The target was the DUF4189 domain-containing protein from Martelella.

Target sequence: MMKATLAALMMVLSASVASAADDWNALAIDDDTMTVGMAVDQPSKEAAEALAKSECLKEGAKGCGTVVSREGGCLALSRNASGSSLGYGMEDTIQETVAEALKQCADGGKYEGCTVHSNMCASN

Starting nanobody (VHH), numbered sequentially along the chain: QVQLQESGGGSVQAGGSLRLSCVASGSFRKINFMDWYRQAPGKQRELVAGISSDGSPEYGDFVKGRFTISRDNAKNTVYLQMDSLKPEDTAVYYCAAFGLLPGGGMRKYWGHGTQVTVSS

Computed backbone of the complex, before any changes:
């Protein structure tokens, strides 16, 4: 007697349990206004991107068309006080993530006074 | 279900001082930074000062050492000490916070504003 029917049921149950890793992070940026929405600890890429875009639009931005996401790791945002530059990082550690956000904000030294304004890591 | 409430606005003579406060309340999971903006009639809203959760401040160029931002994380409150006030500082001052809610969404939230009027 073969056990093929038990394997099908266990696959369905395993898929439900595997979705418990809520570690997708995303951000959405409106390039015209530099408005940002973010999402952390989401169950899928699609959920994270949709929530990040929704948060960006809730601030009144119209586009929010620059959308990036990753599984795990950290997010960071950097800006300068004049509002002329915005940078983001999405790396494995908070240190790498902050460094990337600051580097992107500074843009090779074109913009001064960049500081980190937000950082979050997936809590998995 | 979050709120930012400003207080401490009012009228003063040029050269005087005011201290603004803003309390963030409700279901914030985390508040990464808090800002003060201002908007005078017919002008664009502009950043006055911002402060991160670790206490690192930044200031708009026009502040020139006259204002000091500070933060009490235990009370979710940000302060703006405004000294040597000028008529040009007359504006509505708005508190803002970039905050995370329990559902995982994060964005900027705004208070309703408080009027500051500086007479010559």
């Amino acid at each position: 007697m073969m056990k093929a029917t038990l394997a099908a049921l266990m696959m369905v149950l395993s898929a439900s349990v595997a979705s418990a890793a809520d570690d997708w992070n995303a951000l959405a940026i409106d390039d015209d206004t530099m408005t940002v929405g973010m999402a952390v600890d989401q169950p899928s890429k699609e959920a994270a991107e949709a929530l990040a875009k929704s948060e960006c639009l809730k601030e009144g931005a119209k586009g929010c068309g620059t959308v990036v996401s990753r599984e795990g790791g950290c997010l960071a945002l950097s800006r300068n006080a004049s509002g002329s530059s915005l940078g983001y990082g999405m790396e494995d550690t908070i240190q790498e993530t902050v460094a990337e956000a600051l580097k992107q904000c500074a843009d090779g030294g074109k913009y001064e006074g960049c500081t980190v304004h937000s950082n979050m890591c997936a809590s998995n | 279900q979050v709120q930012l409430q400003e207080s401490g606005g009012g009228s003063v003579q040029a050269g005087g001082s005011l201290r603004l406060s803003c309390v963030a309340s409700g279901s914030f999971r985390k508040i990464n930074f808090m800002d003060w903006y201002r908007q005078a009639p017919g002008k664009q809203r502009e950043l006055v000062a911002g402060i991160s959760s670790d206490g690192s401040p930044e200031y708009g160029d026009f502040v020139k050492g006259r204002f000091t931002i500070s933060r009490d994380n235990a009370k979710n409150t940000v302060y703006l000490q405004m000294d040597s006030l000028k008529p040009e500082d007359t504006a509505v001052y708005y508190c803002a916070a970039f905050g995370l809610l329990p559902g995982g969404g994060m964005r900027k939230y705004w208070g309703h504003g408080t009027q500051v009027t500086v007479s010559s």

All structures and binding effects described here were predicted from modelled interfaces, and none was measured.

## Round 1: M106→I

Binder M106, in CDR3, made a backbone-to-backbone hydrogen bond with target strand residue M38 and rested against target M38 and M120. M106→I was predicted to be damaging relative to the starting design, which remained the incumbent. Isoleucine kept these contacts, but others shifted: binder D35 and E58 lost their salt bridges to target R79, and binder L100 left target V40. A bulky side chain that branches near the backbone may have been awkward to fit here.

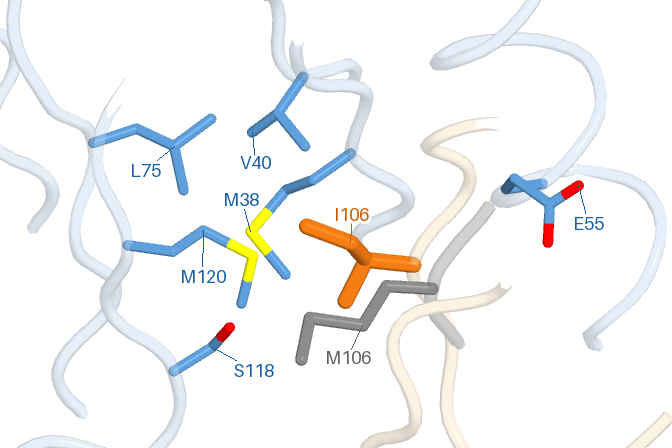
M106→I near target M38, V40 and M120, with the old side chain in gray, the new one in orange and target residues in blue. The close-ups each come from a single predicted structure, whose polar contacts are dashed; the text counts only contacts that most of the models share.

## Round 2: F98→L

The ring of binder F98, in CDR3, lay against target strand residues M38, L77 and S118. The prediction for F98→L was damaging, and the mutation was dropped. Leucine reached only M38, suggesting that this largely nonpolar patch needed the breadth of the ring.

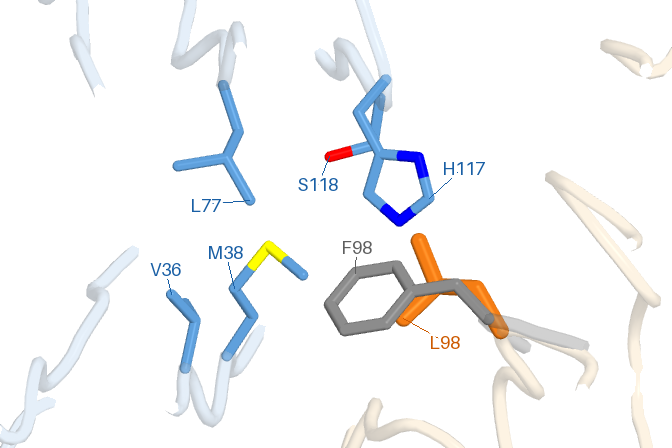
F98→L with target M38, L77 and S118.

## Round 3: R107→K

Binder R107, in CDR3, ran along target helix residues E55, K58 and E59 and formed a salt bridge with E55. R107→K was predicted to be severely damaging and was discarded. The complex could not be modelled reliably. Lysine preserves the positive charge, so arginine's longer reach or its flat, hydrogen-bonding guanidinium group probably mattered.

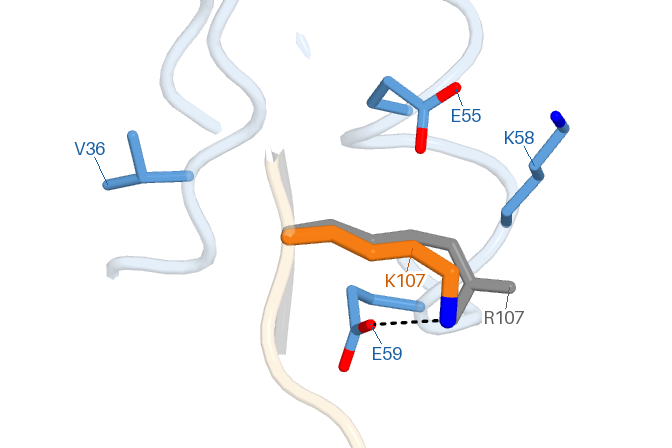
R107→K with target E55, K58 and E59.

## Round 4: G103→A

Binder G103, in CDR3, hydrogen-bonded through its backbone to target Q42. G103→A was predicted to be tolerated, with no clear gain, so the incumbent kept glycine. The hydrogen bond survived, although binder F98 lost touch with target L77. The added methyl group apparently had room but nothing to engage.

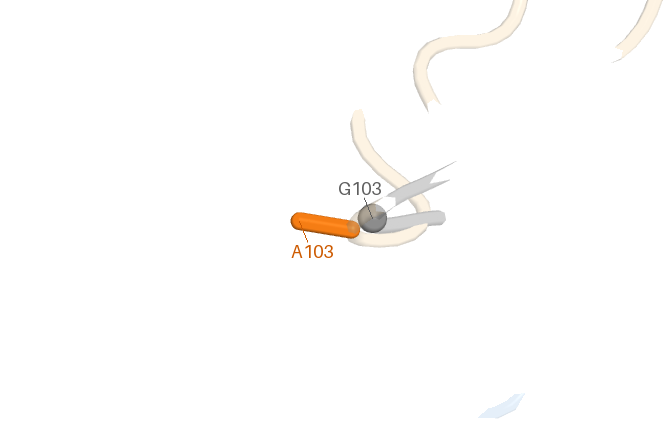
Close-up of G103→A, with no target residue near enough to be drawn.

## Round 5: G105→N

Binder G105, in CDR3, only grazed target M38, L51 and E55, where the strand meets the helix. Predictions marked G105→N as severely damaging, and it was rejected. No dependable binding arrangement emerged. Glycine's light contact may have reflected a lack of space, or the loop may have needed a backbone shape that glycine adopts most easily.

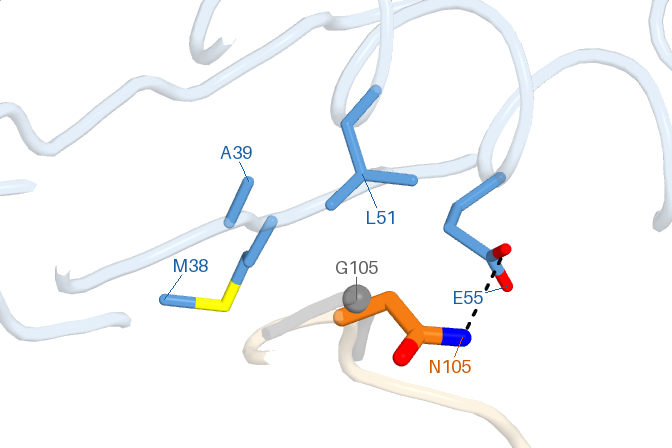
G105→N with target M38, L51 and E55.

## Round 6: R107→E

R107→E reversed the charge of the binder residue that paired with target E55 and lay beside K58 and E59. It was predicted to be highly damaging, leaving the incumbent unchanged. The nanobody's placement became uncertain. Glutamate could not form the salt bridge and would probably be repelled by target E55 and E59.

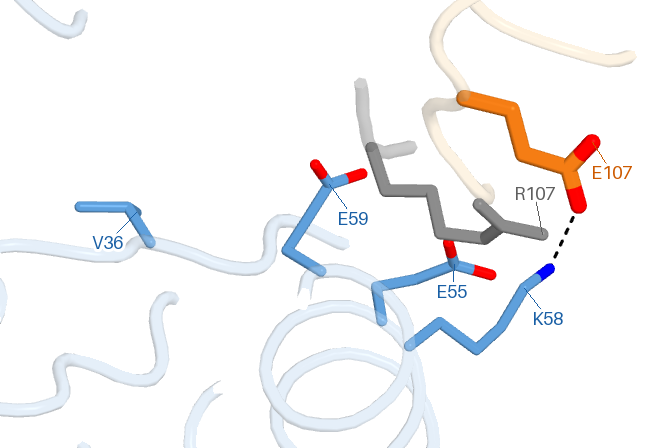
R107→E with target E55, K58 and E59.

## Round 7: D35→R

Binder D35, in CDR1, formed a salt bridge with target strand residue R79. A strongly damaging effect was predicted for D35→R, which was not kept. The new arginine hydrogen-bonded to target H117 and the backbone of target V116, while binder E58 also lost its salt bridge to R79. The new bonds apparently did not offset the cost of a long, positive side chain near the target's own arginine.

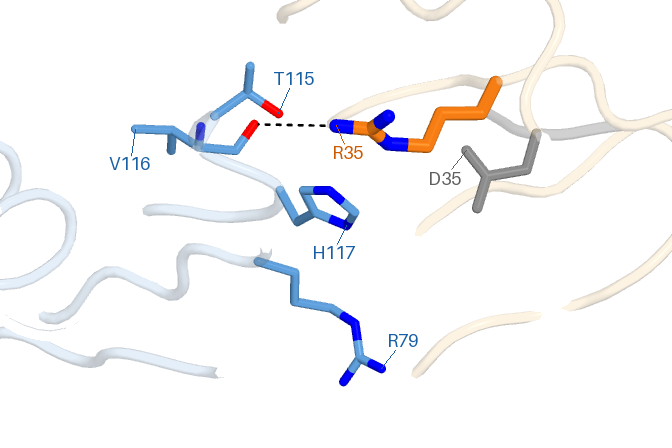
D35→R with target R79, V116 and H117.

## Round 8: R107→Y

R107→Y put an aromatic ring in place of the binder arginine that contacted target E55, K58 and E59. This mutation was predicted to be severely damaging and was set aside. Modelling gave no trustworthy complex. Tyrosine is uncharged and rigid, and probably could not reproduce arginine's pairing with E55.

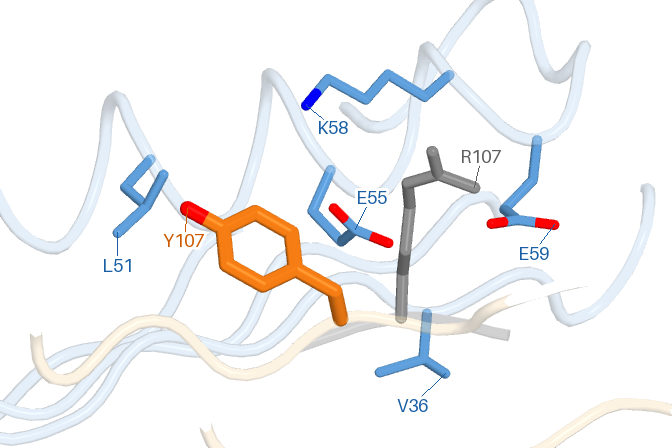
R107→Y with target E55, K58 and E59.

## Round 9: R107→H

R107→H placed a smaller, polar ring at the same binder position, where arginine had bridged to target E55. It was predicted to be damaging, though less so than the earlier replacements, and arginine stayed. Histidine still touched target E55, K58 and E59, with a hydrogen bond to E55 replacing the salt bridge. The backbone of binder M106 also bonded to E55. Since histidine fared better than lysine, shape and hydrogen-bond geometry seemed to matter alongside charge.

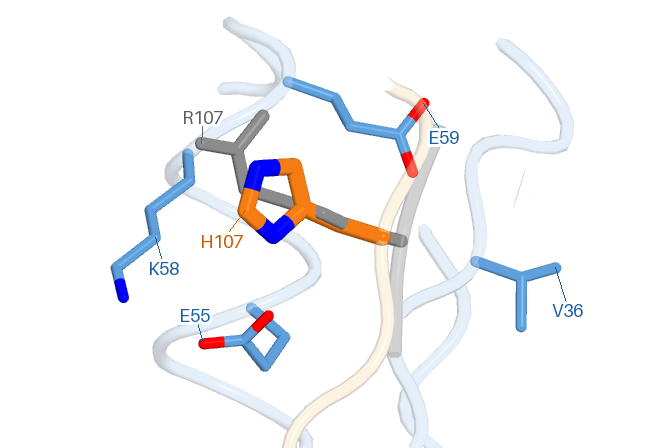
R107→H with target E55, K58 and E59.

## Round 10: G105→V

G105→V introduced a branched, nonpolar side chain where the binder's glycine had brushed target M38, L51 and E55. The predicted effect was severely damaging, and the incumbent stood. No credible bound structure was obtained. Valine might have suited M38 and L51 chemically, so the result pointed to size or backbone shape as the constraint.

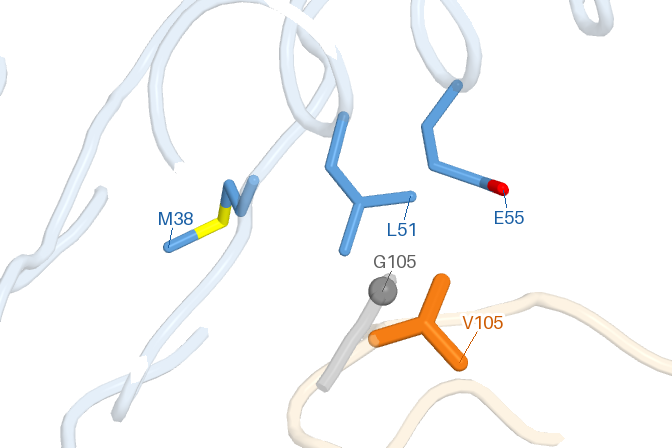
G105→V with target M38, L51 and E55.

## Round 11: G105→P

G105→P replaced the same flexible binder glycine, lightly touching target M38, L51 and E55, with a rigid ring. Proline was predicted to be highly damaging and was not adopted. The binding mode was unresolved. Proline adds bulk and restricts the backbone, which may have disturbed the hydrogen bonds from neighbouring binder G104 and M106 to the target strand.

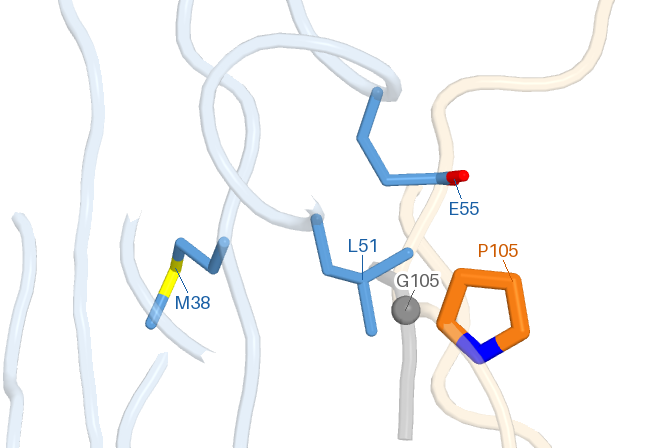
G105→P laid onto the incumbent's pose, with target M38, L51 and E55.

## Round 12: E58→M

Binder E58, in CDR2, formed a salt bridge with target R79, hydrogen-bonded to target T115 and H117, and touched target A81. E58→M was predicted to be advantageous, and this variant became the incumbent. Methionine settled against target loop residues N80 and A81 and strand residue H117. The gain came even though the salt bridge from binder D35 to R79 also disappeared. A flexible, nonpolar side chain may have covered this surface without the cost of stripping water from a charged group.

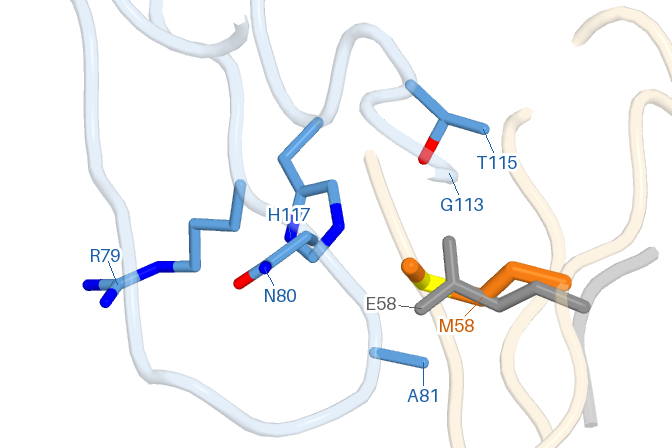
E58→M with target R79, N80, A81, T115 and H117.

## Round 13: N32→F

In the incumbent carrying M58, binder N32 in CDR1 touched and hydrogen-bonded to target strand residue S118. N32→F was predicted to be tolerated but no better, so it was not carried forward. The ring contacted target S118 and M120, and binder D35 regained its salt bridge to target R79. However, binder K30 left target M120 and binder M58 left target H117. These losses and the missing hydrogen bond may have cancelled the gains.

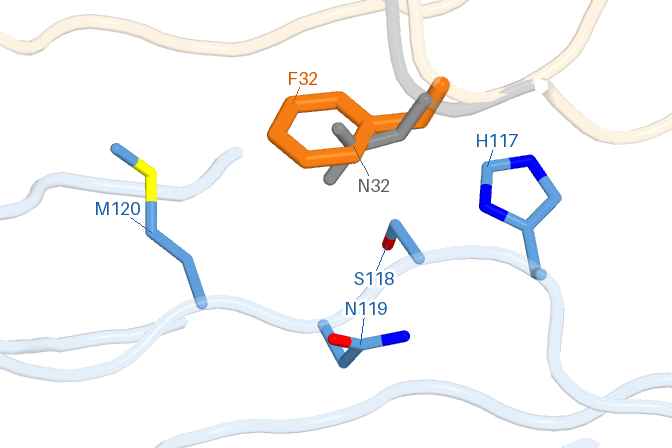
N32→F with target S118, N119 and M120.

## Round 14: G105→D

G105→D added a short acidic side chain at the binder glycine that skirted target M38, L51 and E55. Its predicted effect was severely damaging, and glycine was retained. The models gave no reliable placement. Repulsion from E55 may have contributed, but the similar outcomes with asparagine, valine and proline suggested a more general need for glycine.

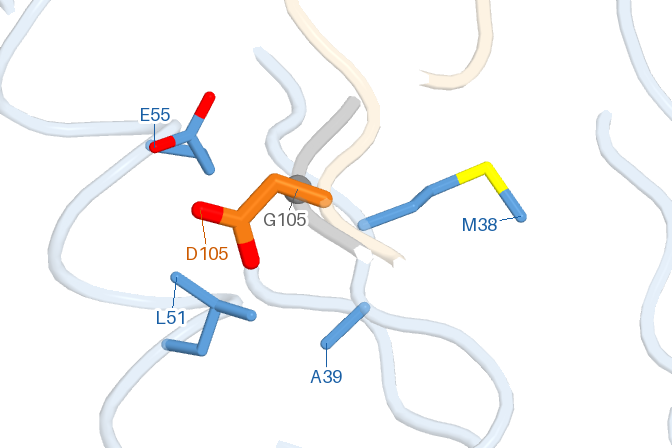
G105→D laid onto the incumbent's pose, with target M38, L51 and E55.

## Round 15: G104→Y

Binder G104, in CDR3, shared a backbone-to-backbone hydrogen bond with target strand residue V40. G104→Y was predicted to be strongly damaging and was discarded. No convincing complex resulted. With the loop running so close to the target, a large ring probably either clashed or forced the backbone out of position.

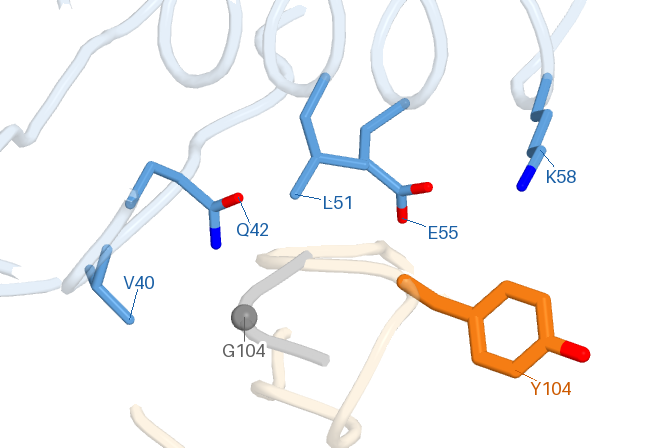
G104→Y laid onto the incumbent's pose, with target V40, Q42, L51 and E55.

## Round 16: M106→A

M106→A shortened the binder side chain that lay against target M38 and M120, at the residue whose backbone bonded to M38. The mutation was predicted to be advantageous and joined E58→M in the incumbent. Alanine kept the backbone bond but gave up the side-chain contacts. Elsewhere, salt bridges returned between binder R29 and target D41 and between binder D35 and target R79, while binder N32 lost its hydrogen bond to target S118. Together with the isoleucine result, this suggested that the position worked mainly through its backbone, and that less bulk let the nanobody seat better.

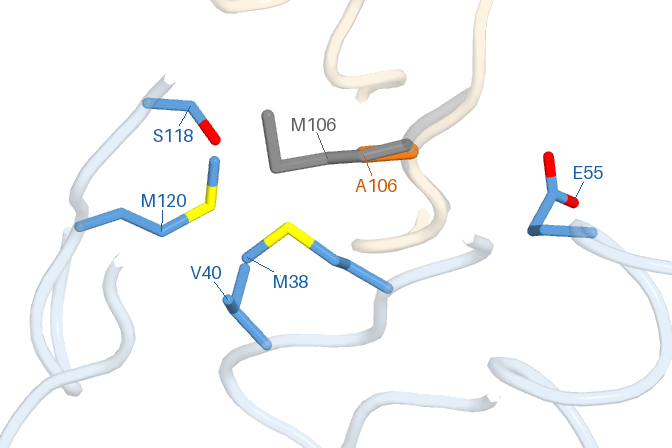
M106→A with target M38, V40 and M120.

## Round 17: N32→F

N32→F was next made in the incumbent carrying M58 and A106, where binder N32 touched target S118 and M120 without a hydrogen bond. Here it was predicted to be advantageous and was kept. The ring reached target M38 as well as S118 and M120, and binder A106 and F98 gained contact with target M38 and L77, respectively. The background differed from round 13 only by M106→A. Phenylalanine therefore probably took up space vacated by methionine, with no asparagine hydrogen bond left to sacrifice.

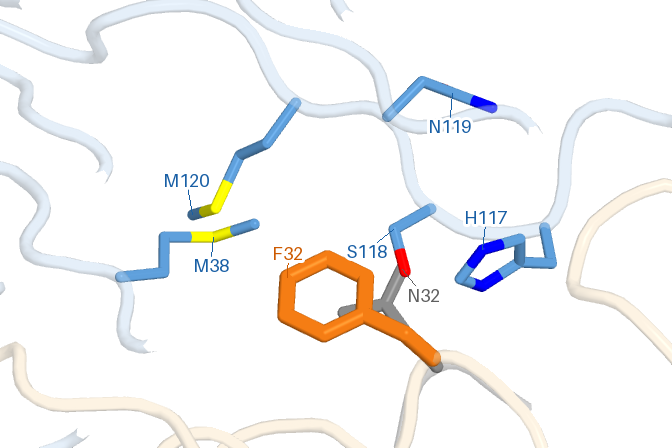
N32→F with target M38, S118 and M120.

## Round 18: L100→Y

Binder L100, in CDR3, made nonpolar contact with target V40 and M120. L100→Y was predicted to be damaging, so leucine remained. Tyrosine touched V40 but not M120, and the salt bridge between binder R29 and target D41 was lost. The longer, flat side chain probably fitted this patch less well than compact leucine.

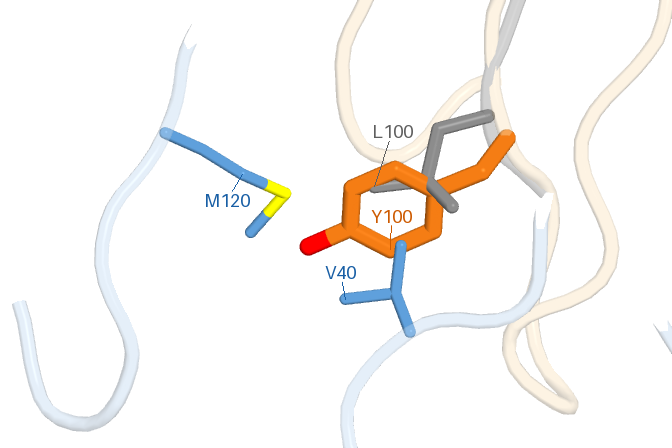
L100→Y with target V40 and M120.

## Final design and target preferences

The best design carried N32→F + E58→M + M106→A. It was predicted to bind far better than the starting nanobody, and its interface was modelled with confidence.

Final sequence: QVQLQESGGGSVQAGGSLRLSCVASGSFRKIFFMDWYRQAPGKQRELVAGISSDGSPMYGDFVKGRFTISRDNAKNTVYLQMDSLKPEDTAVYYCAAFGLLPGGGARKYWGHGTQVTVSS

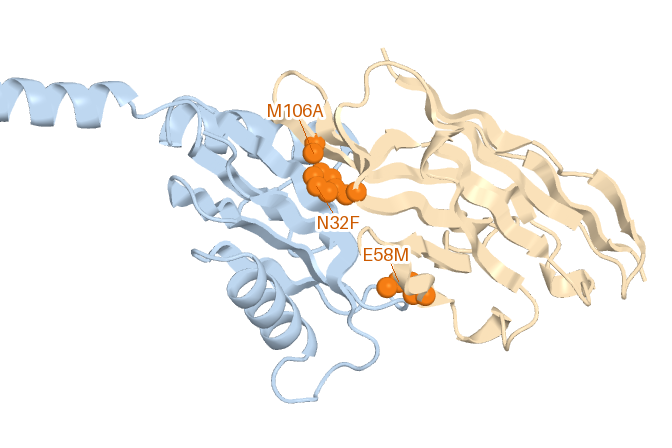
The final complex, with the target in pale blue, the binder in pale orange and the side chains that differ from the start as orange spheres.

The predictions favored a CDR3 held close to the target strand, with the backbones of binder residues 103, 104 and 106 bonded to target Q42, V40 and M38, respectively. Small residues suited this stretch: glycine or alanine at 103, glycine at 104 and 105, and alanine at 106. Beside it, the target helix favored arginine at binder position 107, paired with E55, over every alternative tried.

Nonpolar side chains of the right shape were favored across the target's strands and adjoining loop. Binder F98 covered target V36, M38 and L77, and binder L100 spanned target V40 and M120. Binder F32 lay over target M38, S118 and M120, but helped only once position 106 was small. Near target R79, the preferred binder residues were aspartate at 35, for the salt bridge, and methionine at 58, which also contacted target N80, A81 and T115.

The predictions argued most strongly against any of the tested side chains at 105, a large ring at 104, arginine at 35 and replacing R107, even with lysine. They also disfavored isoleucine at 106, leucine at 98 and tyrosine at 100.